# Fitting a minibinder to a charged helix on a RidA family protein

How can a binder grip a surface where acidic and basic side chains surround a few nonpolar ones? This site on a RidA family protein offers alanines and a leucine along a helix, but covering them also means accommodating the glutamates, aspartates, arginines and lysines nearby.

Target sequence: MSITRYESSAVYSKVTEANGMVFTAGVIPTDLARDVTGQTSEVLAEIDRLLALAGTDKSKVVQATVWLNDIRHRDGMNTAWSAWLGGKDAPARACVEAKLIDPRMLVEISVVAVK

Starting minibinder, 78 residues: DKALEESARNGTHRQTFRAFVEVMNKFENGKMSREEFKRLSELARARLVQVYKESGGDKEKESYIVALDRLYKRALSQ

Folding the sequences together gives this model.
């Protein structure tokens, strides 16, 4: 068994892979002036990049965790989420409220995919 | 698509990649022809390569090219 790590710092990797499973870190937005739909779209595009680097894609996502700074943002998050999925391959998803690292960050997402 | 063409002229690598993903999603949902998808994807790729070269070969910027290439191949293989 081996572990592959992508885009690592001293304290975390953006992606790890082991045993045909790919795990992303929690992905946060950088354009904090956007509403939750815009922030979610940015986060999901970054997830697309990270999965592609590990040789997989969103059709292979089996689990997702969505953290919202306020659960009332769920509908706006779902707008971007539904557009991203295009009606296909919905993963097992948890959507919960949590304080995020910056109060302007409205969403954070982590996914697990198979290869 | 207008956002991708704008990003390809002077956008950051992140803006350009996000625009590419939106174009790819339209193509995969039958809302864009194969010819237009190829044209727009090549514009995005050219911009990513330009940004990569201007950075002196920054590995983070290279990763956007790698990701685009893999997603492009997957989208066309349907």
């Amino acid at each position: 068994m081996s572990i592959t790590r992508y885009e690592s710092s001293a304290v975390y990797s953006k992606v790890t892979e082991a045993n045909g499973m790919v795990f992303t870190a929690g992905v946060i937005p950088t354009d904090l002036a956007r509403d939750v739909t815009g922030q979610t779209s940015e986060v999901l595009a970054e997830i697309d990049r990270l999965l592609a680097l590990a040789g997989t894609d969103k059709s292979k996502v089996v689990q997702a965790t969505v953290w919202l700074n306020d659960i009332r943002h769920r509908d706006g998050m779902n707008t971007a989420w539904s557009a991203w999925l295009g009606g296909k391959d919905a993963p097992a998803r948890a959507c919960v409220e949590a304080k995020l690292i910056d109060p302007r960050m409205l969403v954070e997402i982590s996914v697990v995919a198979v290869k | 698509d207008k956002a991708l063409e704008e990003s390809a002229r002077n956008g950051t690598h992140r803006q350009t990649f996000r625009a590419f993903v939106e174009v790819m999603n339209k193509f995969e949902n039958g809302k864009m022809s194969r010819e237009e998808f190829k044209r727009l994807s090549e514009l995005a790729r050219a911009r990513l390569v330009q940004v990569y070269k201007e950075s002196g070969g920054d590995k983070e910027k290279e990763s956007y090219i790698v990701a685009l290439d893999r997603l492009y191949k997957r989208a066309l293989s349907q």

The binder begins with helices 2 and 4 against the target helix that carries Ala45, Arg49, Ala52 and Leu53. Every structure and binding outcome here is computed, not measured. Each round makes substitutions in the best design so far, called the reference, and is judged against it.

## Round 1: F17Y and N29D

Does the F17Y/N29D variant gain or lose affinity?

Prediction: It loses a great deal. Binder Phe17 rests on target Arg49, whereas Tyr17 hydrogen-bonds to the backbone of target Ala45 in a different pose. Asp29 gives up only glancing contacts. The new hydroxyl may redirect docking, though neither substitution is tested alone.

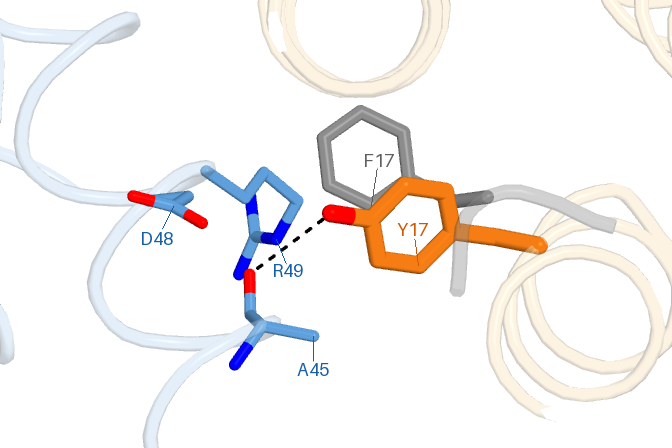
F17Y beside target Ala45, Asp48 and Arg49, with the old side chain gray, the new one orange and target residues blue. Here and below, any dashes link polar atoms that lie close in one sampled model; the discussion ignores those that don't recur across predictions.

## Round 2: V66I

Does V66I compromise binding?

Prediction: No, binding is about the same. Valine and isoleucine at this helix 4 position both lean on target Leu53, so the extra carbon seems to add little. The starting design remains the reference.

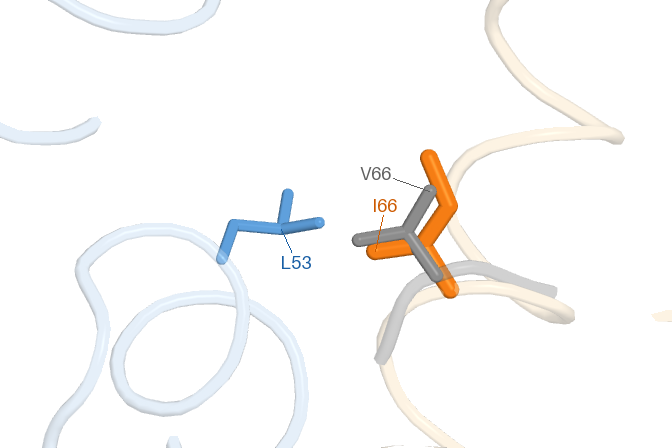
V66I beside target Leu53.

## Round 3: F17E and R70I

Weaker or stronger: the binder with F17E and R70I?

Prediction: Far weaker, with no reliable placement on the target. The binder loses the ring that covers target Arg49 and the arginine that hydrogen-bonds to the backbone of target Ala52 and Leu53. Either loss could be responsible.

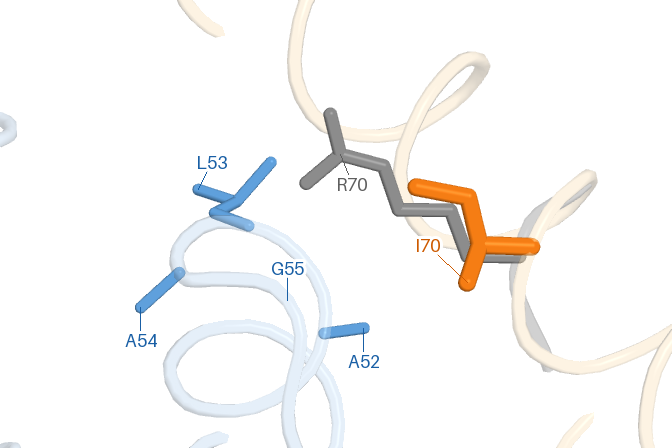
R70I, overlaid on the reference pose, near target Ala52, Leu53 and Gly55.

## Round 4: A67V

Will A67V let the binder engage the target more strongly?

Prediction: No, less strongly. Binder Ala67 sits against target Arg49, and valine also reaches target Ala52 and Leu53. Its helix 4 neighbors Ser63, Val66 and Arg70 lose their own packing there, suggesting that the branched side chain props them away.

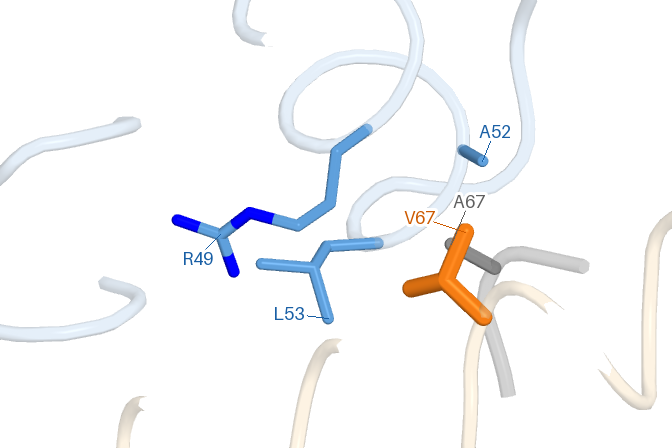
A67V among target Arg49, Ala52 and Leu53.

## Round 5: S63W and Y64D

Does affinity rise or fall with S63W and Y64D?

Prediction: It falls sharply, and the docking becomes uncertain. In the reference, binder Ser63 hydrogen-bonds to target Glu7 and Arg49, while binder Tyr64 lies against that arginine. Replacing the small hydroxyl with a bulky ring while removing the tyrosine plausibly disrupts this cluster.

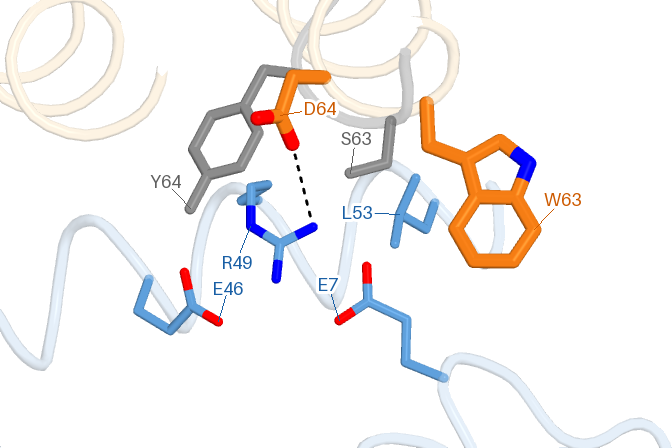
S63W and Y64D near target Glu7, Glu46, Arg49 and Leu53.

## Round 6: R18Y

Does R18Y compromise binding?

Prediction: It doesn't; it strengthens it greatly. On binder helix 2, Arg18 touches target Glu42 and Ala45 but sits close to the positive charge of target Arg34. Tyrosine keeps that packing and adds contact with target Glu46, including a hydrogen bond. Relieved repulsion and the new bond probably outweigh binder Val21 leaving target Asp48. This variant becomes the reference.

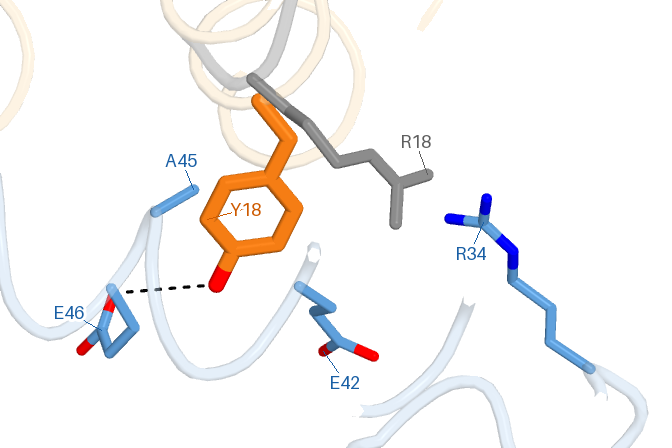
R18Y among target Arg34, Glu42, Ala45 and Glu46.

## Round 7: N29L, Y64E and A67N

Weaker or stronger: the binder with N29L, Y64E and A67N?

Prediction: Much weaker, without a trustworthy pose. Binder Asn29 only grazes the target in the reference, but Tyr64 and Ala67 both press against target Arg49. Disturbing that packing is the likelier cause.

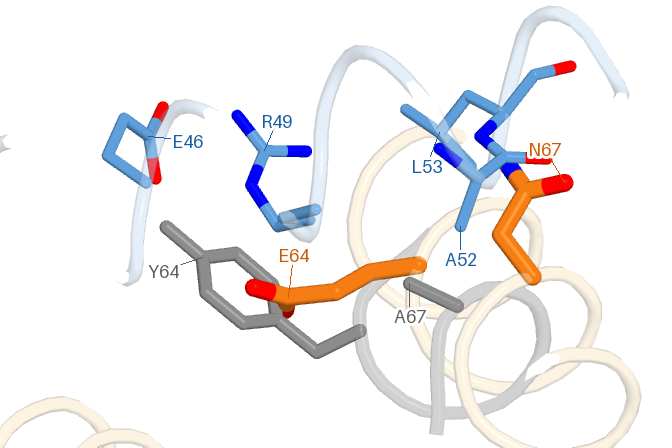
A67N and Y64E, overlaid on the reference pose, near target Glu46, Arg49 and Ala52.

## Round 8: V21F and S63W

Will V21F and S63W give the binder a stronger hold?

Prediction: No, a far weaker one, and no dependable complex emerges. Binder Val21 faces target Ala45, and binder Ser63 fits beside target Arg49 and Leu53. One or both positions may lack room for an aromatic ring.

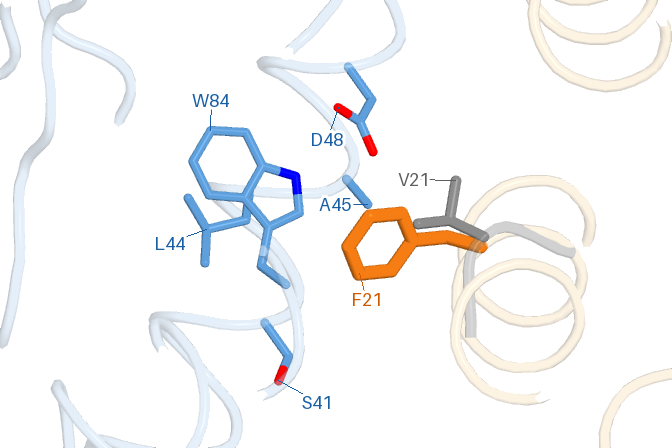
V21F near target Ser41, Ala45, Asp48 and Trp84.

## Round 9: S7A, R14K and V66I

Does the S7A/R14K/V66I variant gain or lose affinity?

Prediction: It gains affinity, though the contacts do not explain why. Binder position 7 makes no lasting target contact, Lys14 drops the salt bridge from Arg14 to target Glu42, and Ile66 still meets target Leu53. Alanine might stabilize helix 1, but no substitution can be singled out. All three are carried forward.

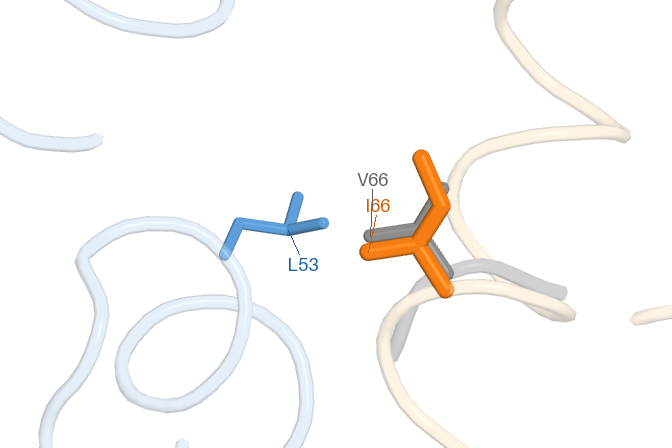
V66I next to target Leu53.

## Round 10: Y18T and N25V

Do Y18T and N25V compromise binding?

Prediction: They don't; they strengthen it. Binder Thr18 stays on target Glu42 and Ala45 but releases Glu46. Position 25 trades a hydrogen bond to target Lys58 for packing against target Ala83 and Trp84.

Meanwhile, binder Glu22 gains a salt bridge to target Arg34 and a hydrogen bond to target Ser41, and binder Phe17 reaches target Ala45, although binder Leu71 leaves target Ala52. Together the substitutions seem to seat helix 2 better, and both enter the reference.

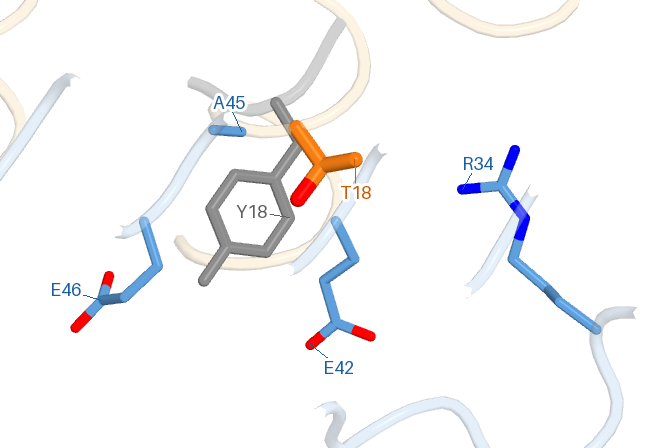
Y18T among target Arg34, Glu42, Ala45 and Glu46.

## Round 11: F17W, S63Y and R74Q

Weaker or stronger: the binder with F17W, S63Y and R74Q?

Prediction: Far weaker. Binder Trp17 adds contact with target Asp48 and a hydrogen bond to the backbone of target Ala45. However, Tyr63 loses the hydrogen bond to target Arg49, and Gln74 the salt bridge to target Asp57. The added contacts apparently cannot repay the losses.

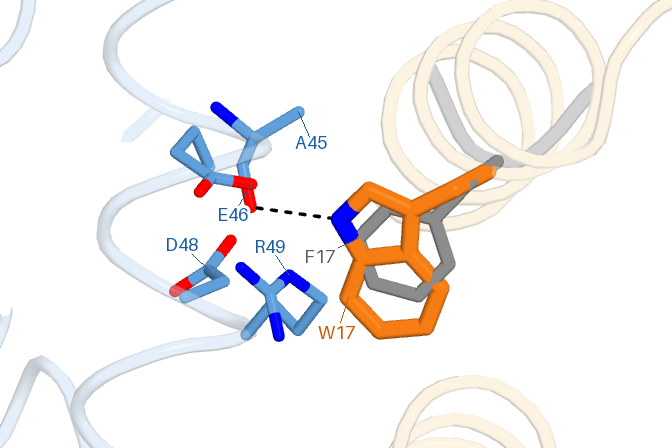
F17W beside target Ala45, Glu46, Asp48 and Arg49.

## Round 12: T18K and Q78F

Will T18K and Q78F let the binder engage more strongly?

Prediction: No, much less strongly. Binder Lys18 still touches target Glu42 and Ala45, but binder Glu22 loses its links to target Arg34 and Ser41. The terminal Phe78 finds no stable partner. Returning a positive charge near target Arg34 is the likely problem, consistent with round 6.

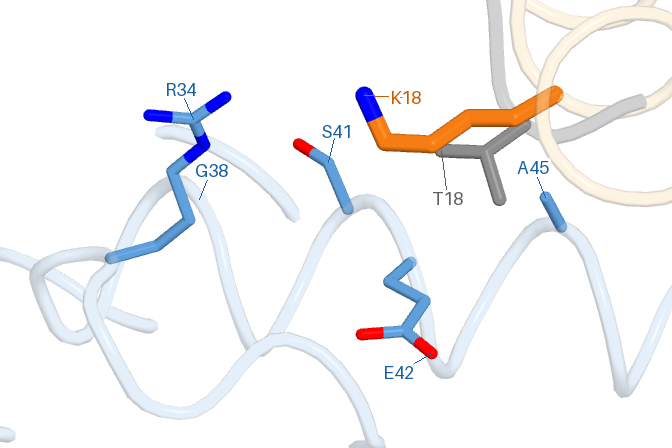
T18K near target Arg34, Ser41, Glu42 and Ala45.

## Round 13: S63W and A67Q

Is affinity gained or lost with S63W and A67Q?

Prediction: Much is lost, and the binder cannot be placed reliably. Both substitutions enlarge small binder side chains facing target Arg49, so crowding is a reasonable inference.

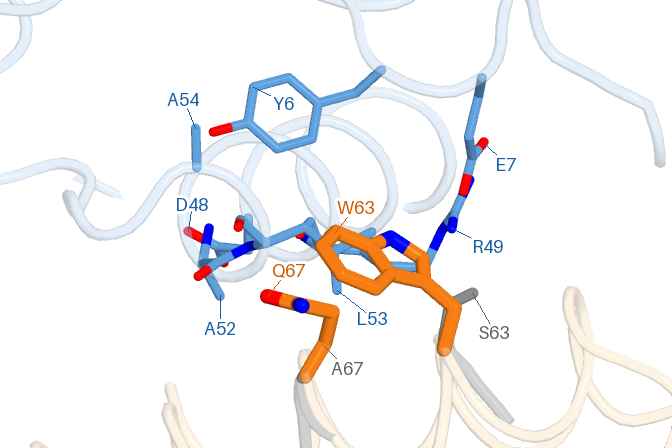
S63W and A67Q, overlaid on the reference pose, near target Glu7, Arg49, Ala52 and Leu53.

## Round 14: V21L

Does V21L compromise binding?

Prediction: Yes, severely. Leucine keeps valine's contact with target Ala45 and extends to target Asp48. Yet binder Phe17 and Thr18 both lose that alanine, and Thr18 also leaves target Glu42. A single extra carbon appears enough to unseat this stretch of helix 2.

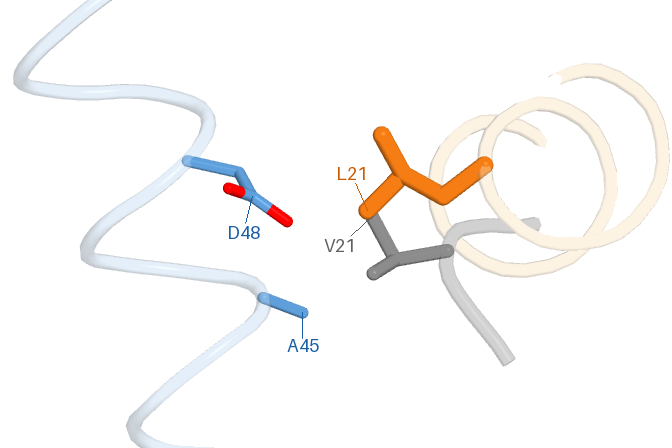
V21L beside target Ala45 and Asp48.

## Round 15: E22Y, Y64D and R70L

Weaker or stronger: the binder with E22Y, Y64D and R70L?

Prediction: Far weaker, and the pose shifts. Binder Tyr22 abandons target Arg34 and Ser41, while Leu70 touches target Ala52 without arginine's hydrogen bond. Binder Asp64 does form a salt bridge with target Arg49, which seems insufficient compensation.

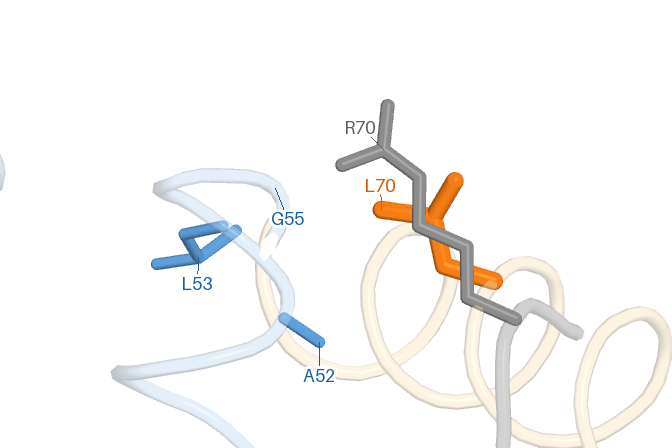
R70L near target Ala52, Leu53 and Gly55.

## Round 16: D1S, T18I and V49K

Will D1S, T18I and V49K tighten the binder's grip?

Prediction: No, they loosen it. Binder positions 1 and 49 have no regular target partner before or after. Ile18 retains target Glu42 and Ala45, but binder Glu22 again parts from target Arg34 and Ser41. Isoleucine's bulk may interfere, though its effect is not isolated.

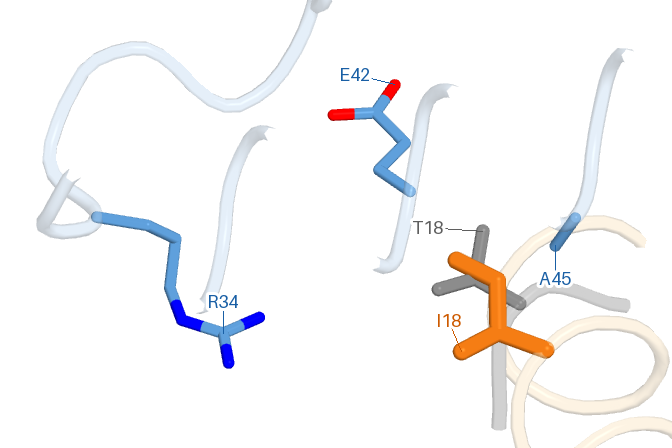
T18I beside target Arg34, Glu42 and Ala45.

## Round 17: V21S, M24H and R70M

Does the V21S/M24H/R70M variant gain or lose affinity?

Prediction: It loses affinity. Binder Ser21 still meets target Ala45, and His24 sheds a faint contact with target Asp48. Met70 lies on target Ala52 but no longer bonds to its backbone. That missing bond and serine's smaller nonpolar surface may both contribute.

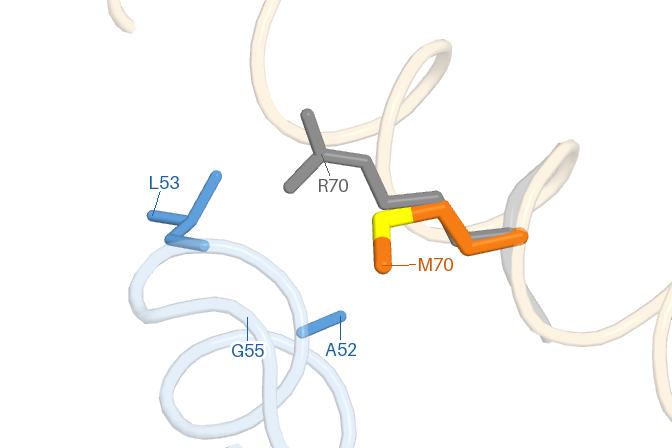
R70M near target Ala52, Leu53 and Gly55.

## Round 18: I66T

Does I66T compromise binding?

Prediction: No, binding is essentially unchanged. Threonine touches target Leu53 as isoleucine and valine do, suggesting that this position accepts a branched side chain with or without a hydroxyl. The reference keeps Ile66.

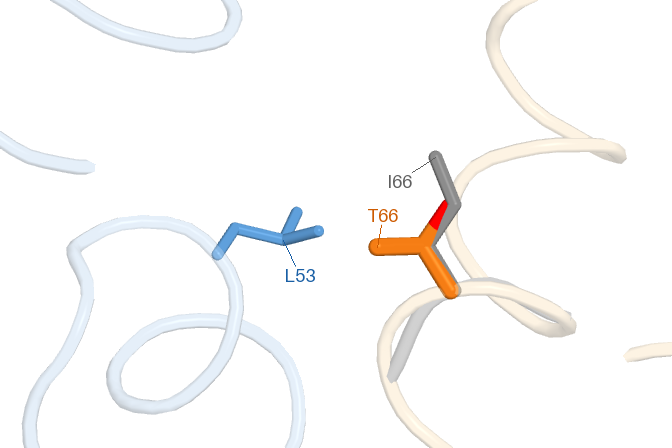
I66T beside target Leu53.

## Round 19: E28L, A67F and R70F

Weaker or stronger: the binder with E28L, A67F and R70F?

Prediction: Much weaker, with no convincing docking. Leucine cannot reproduce the salt bridge from binder Glu28 to target Lys58, nor phenylalanine the hydrogen bond from binder Arg70 to target Ala52. A ring at position 67 probably adds crowding.

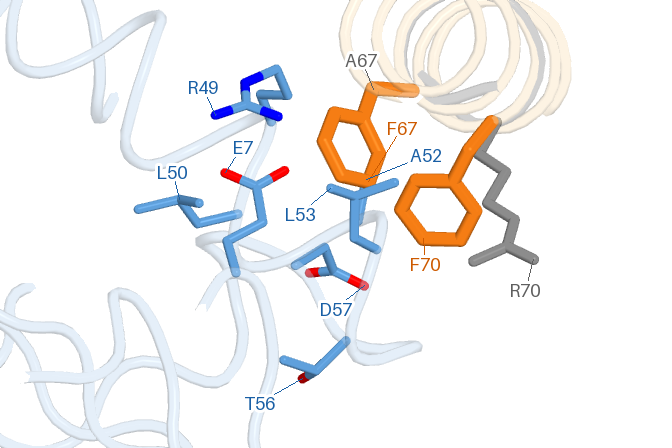
A67F and R70F, overlaid on the reference pose, near target Arg49, Ala52 and Leu53.

## Which design ranks highest?

The round 10 design, carrying S7A, R14K, R18T, N25V and V66I, is predicted to bind far better than the start, with a confidently modelled interface.

Final sequence: DKALEEAARNGTHKQTFTAFVEVMVKFENGKMSREEFKRLSELARARLVQVYKESGGDKEKESYIIALDRLYKRALSQ

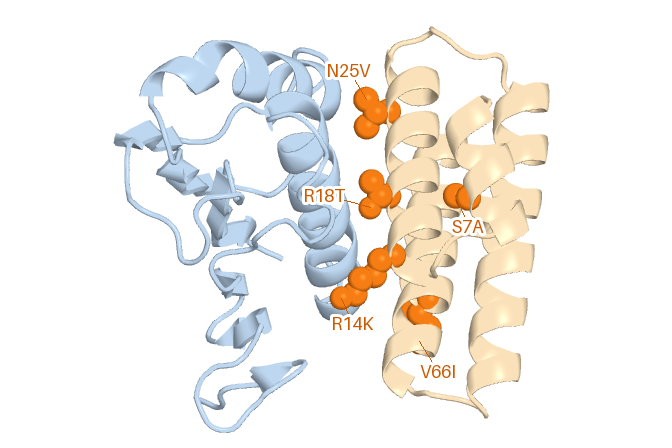
The final complex, with the target pale blue, the binder pale orange and side chains that differ from the start as orange spheres.

## What does this target want from a binder?

On binder helix 2, the predictions favor a close fit around target Ala45: phenylalanine at 17, valine at 21 and an uncharged residue at 18. The best combination pairs Thr18 with Val25, which covers target Ala83 and Trp84. Binder glutamates at 22 and 28 complement target Arg34 and Lys58.

On helix 4, they favor small Ser63 and Ala67 with aromatic Tyr64 around target Arg49, Arg70 bonding to the backbone of target Ala52, and Arg74 pairing with target Asp57. Binder position 66 tolerates valine, isoleucine or threonine.

The clearest things to avoid in the binder are positive charge at 18 and extra bulk at 21 or 67, each supported by a single substitution. Combined substitutions argue more tentatively against large rings at 63 and against removing the polar links at 22, 70 and 74. In these models, a side chain that touches more of the target can still be a poor choice if its neighbors lose their hold.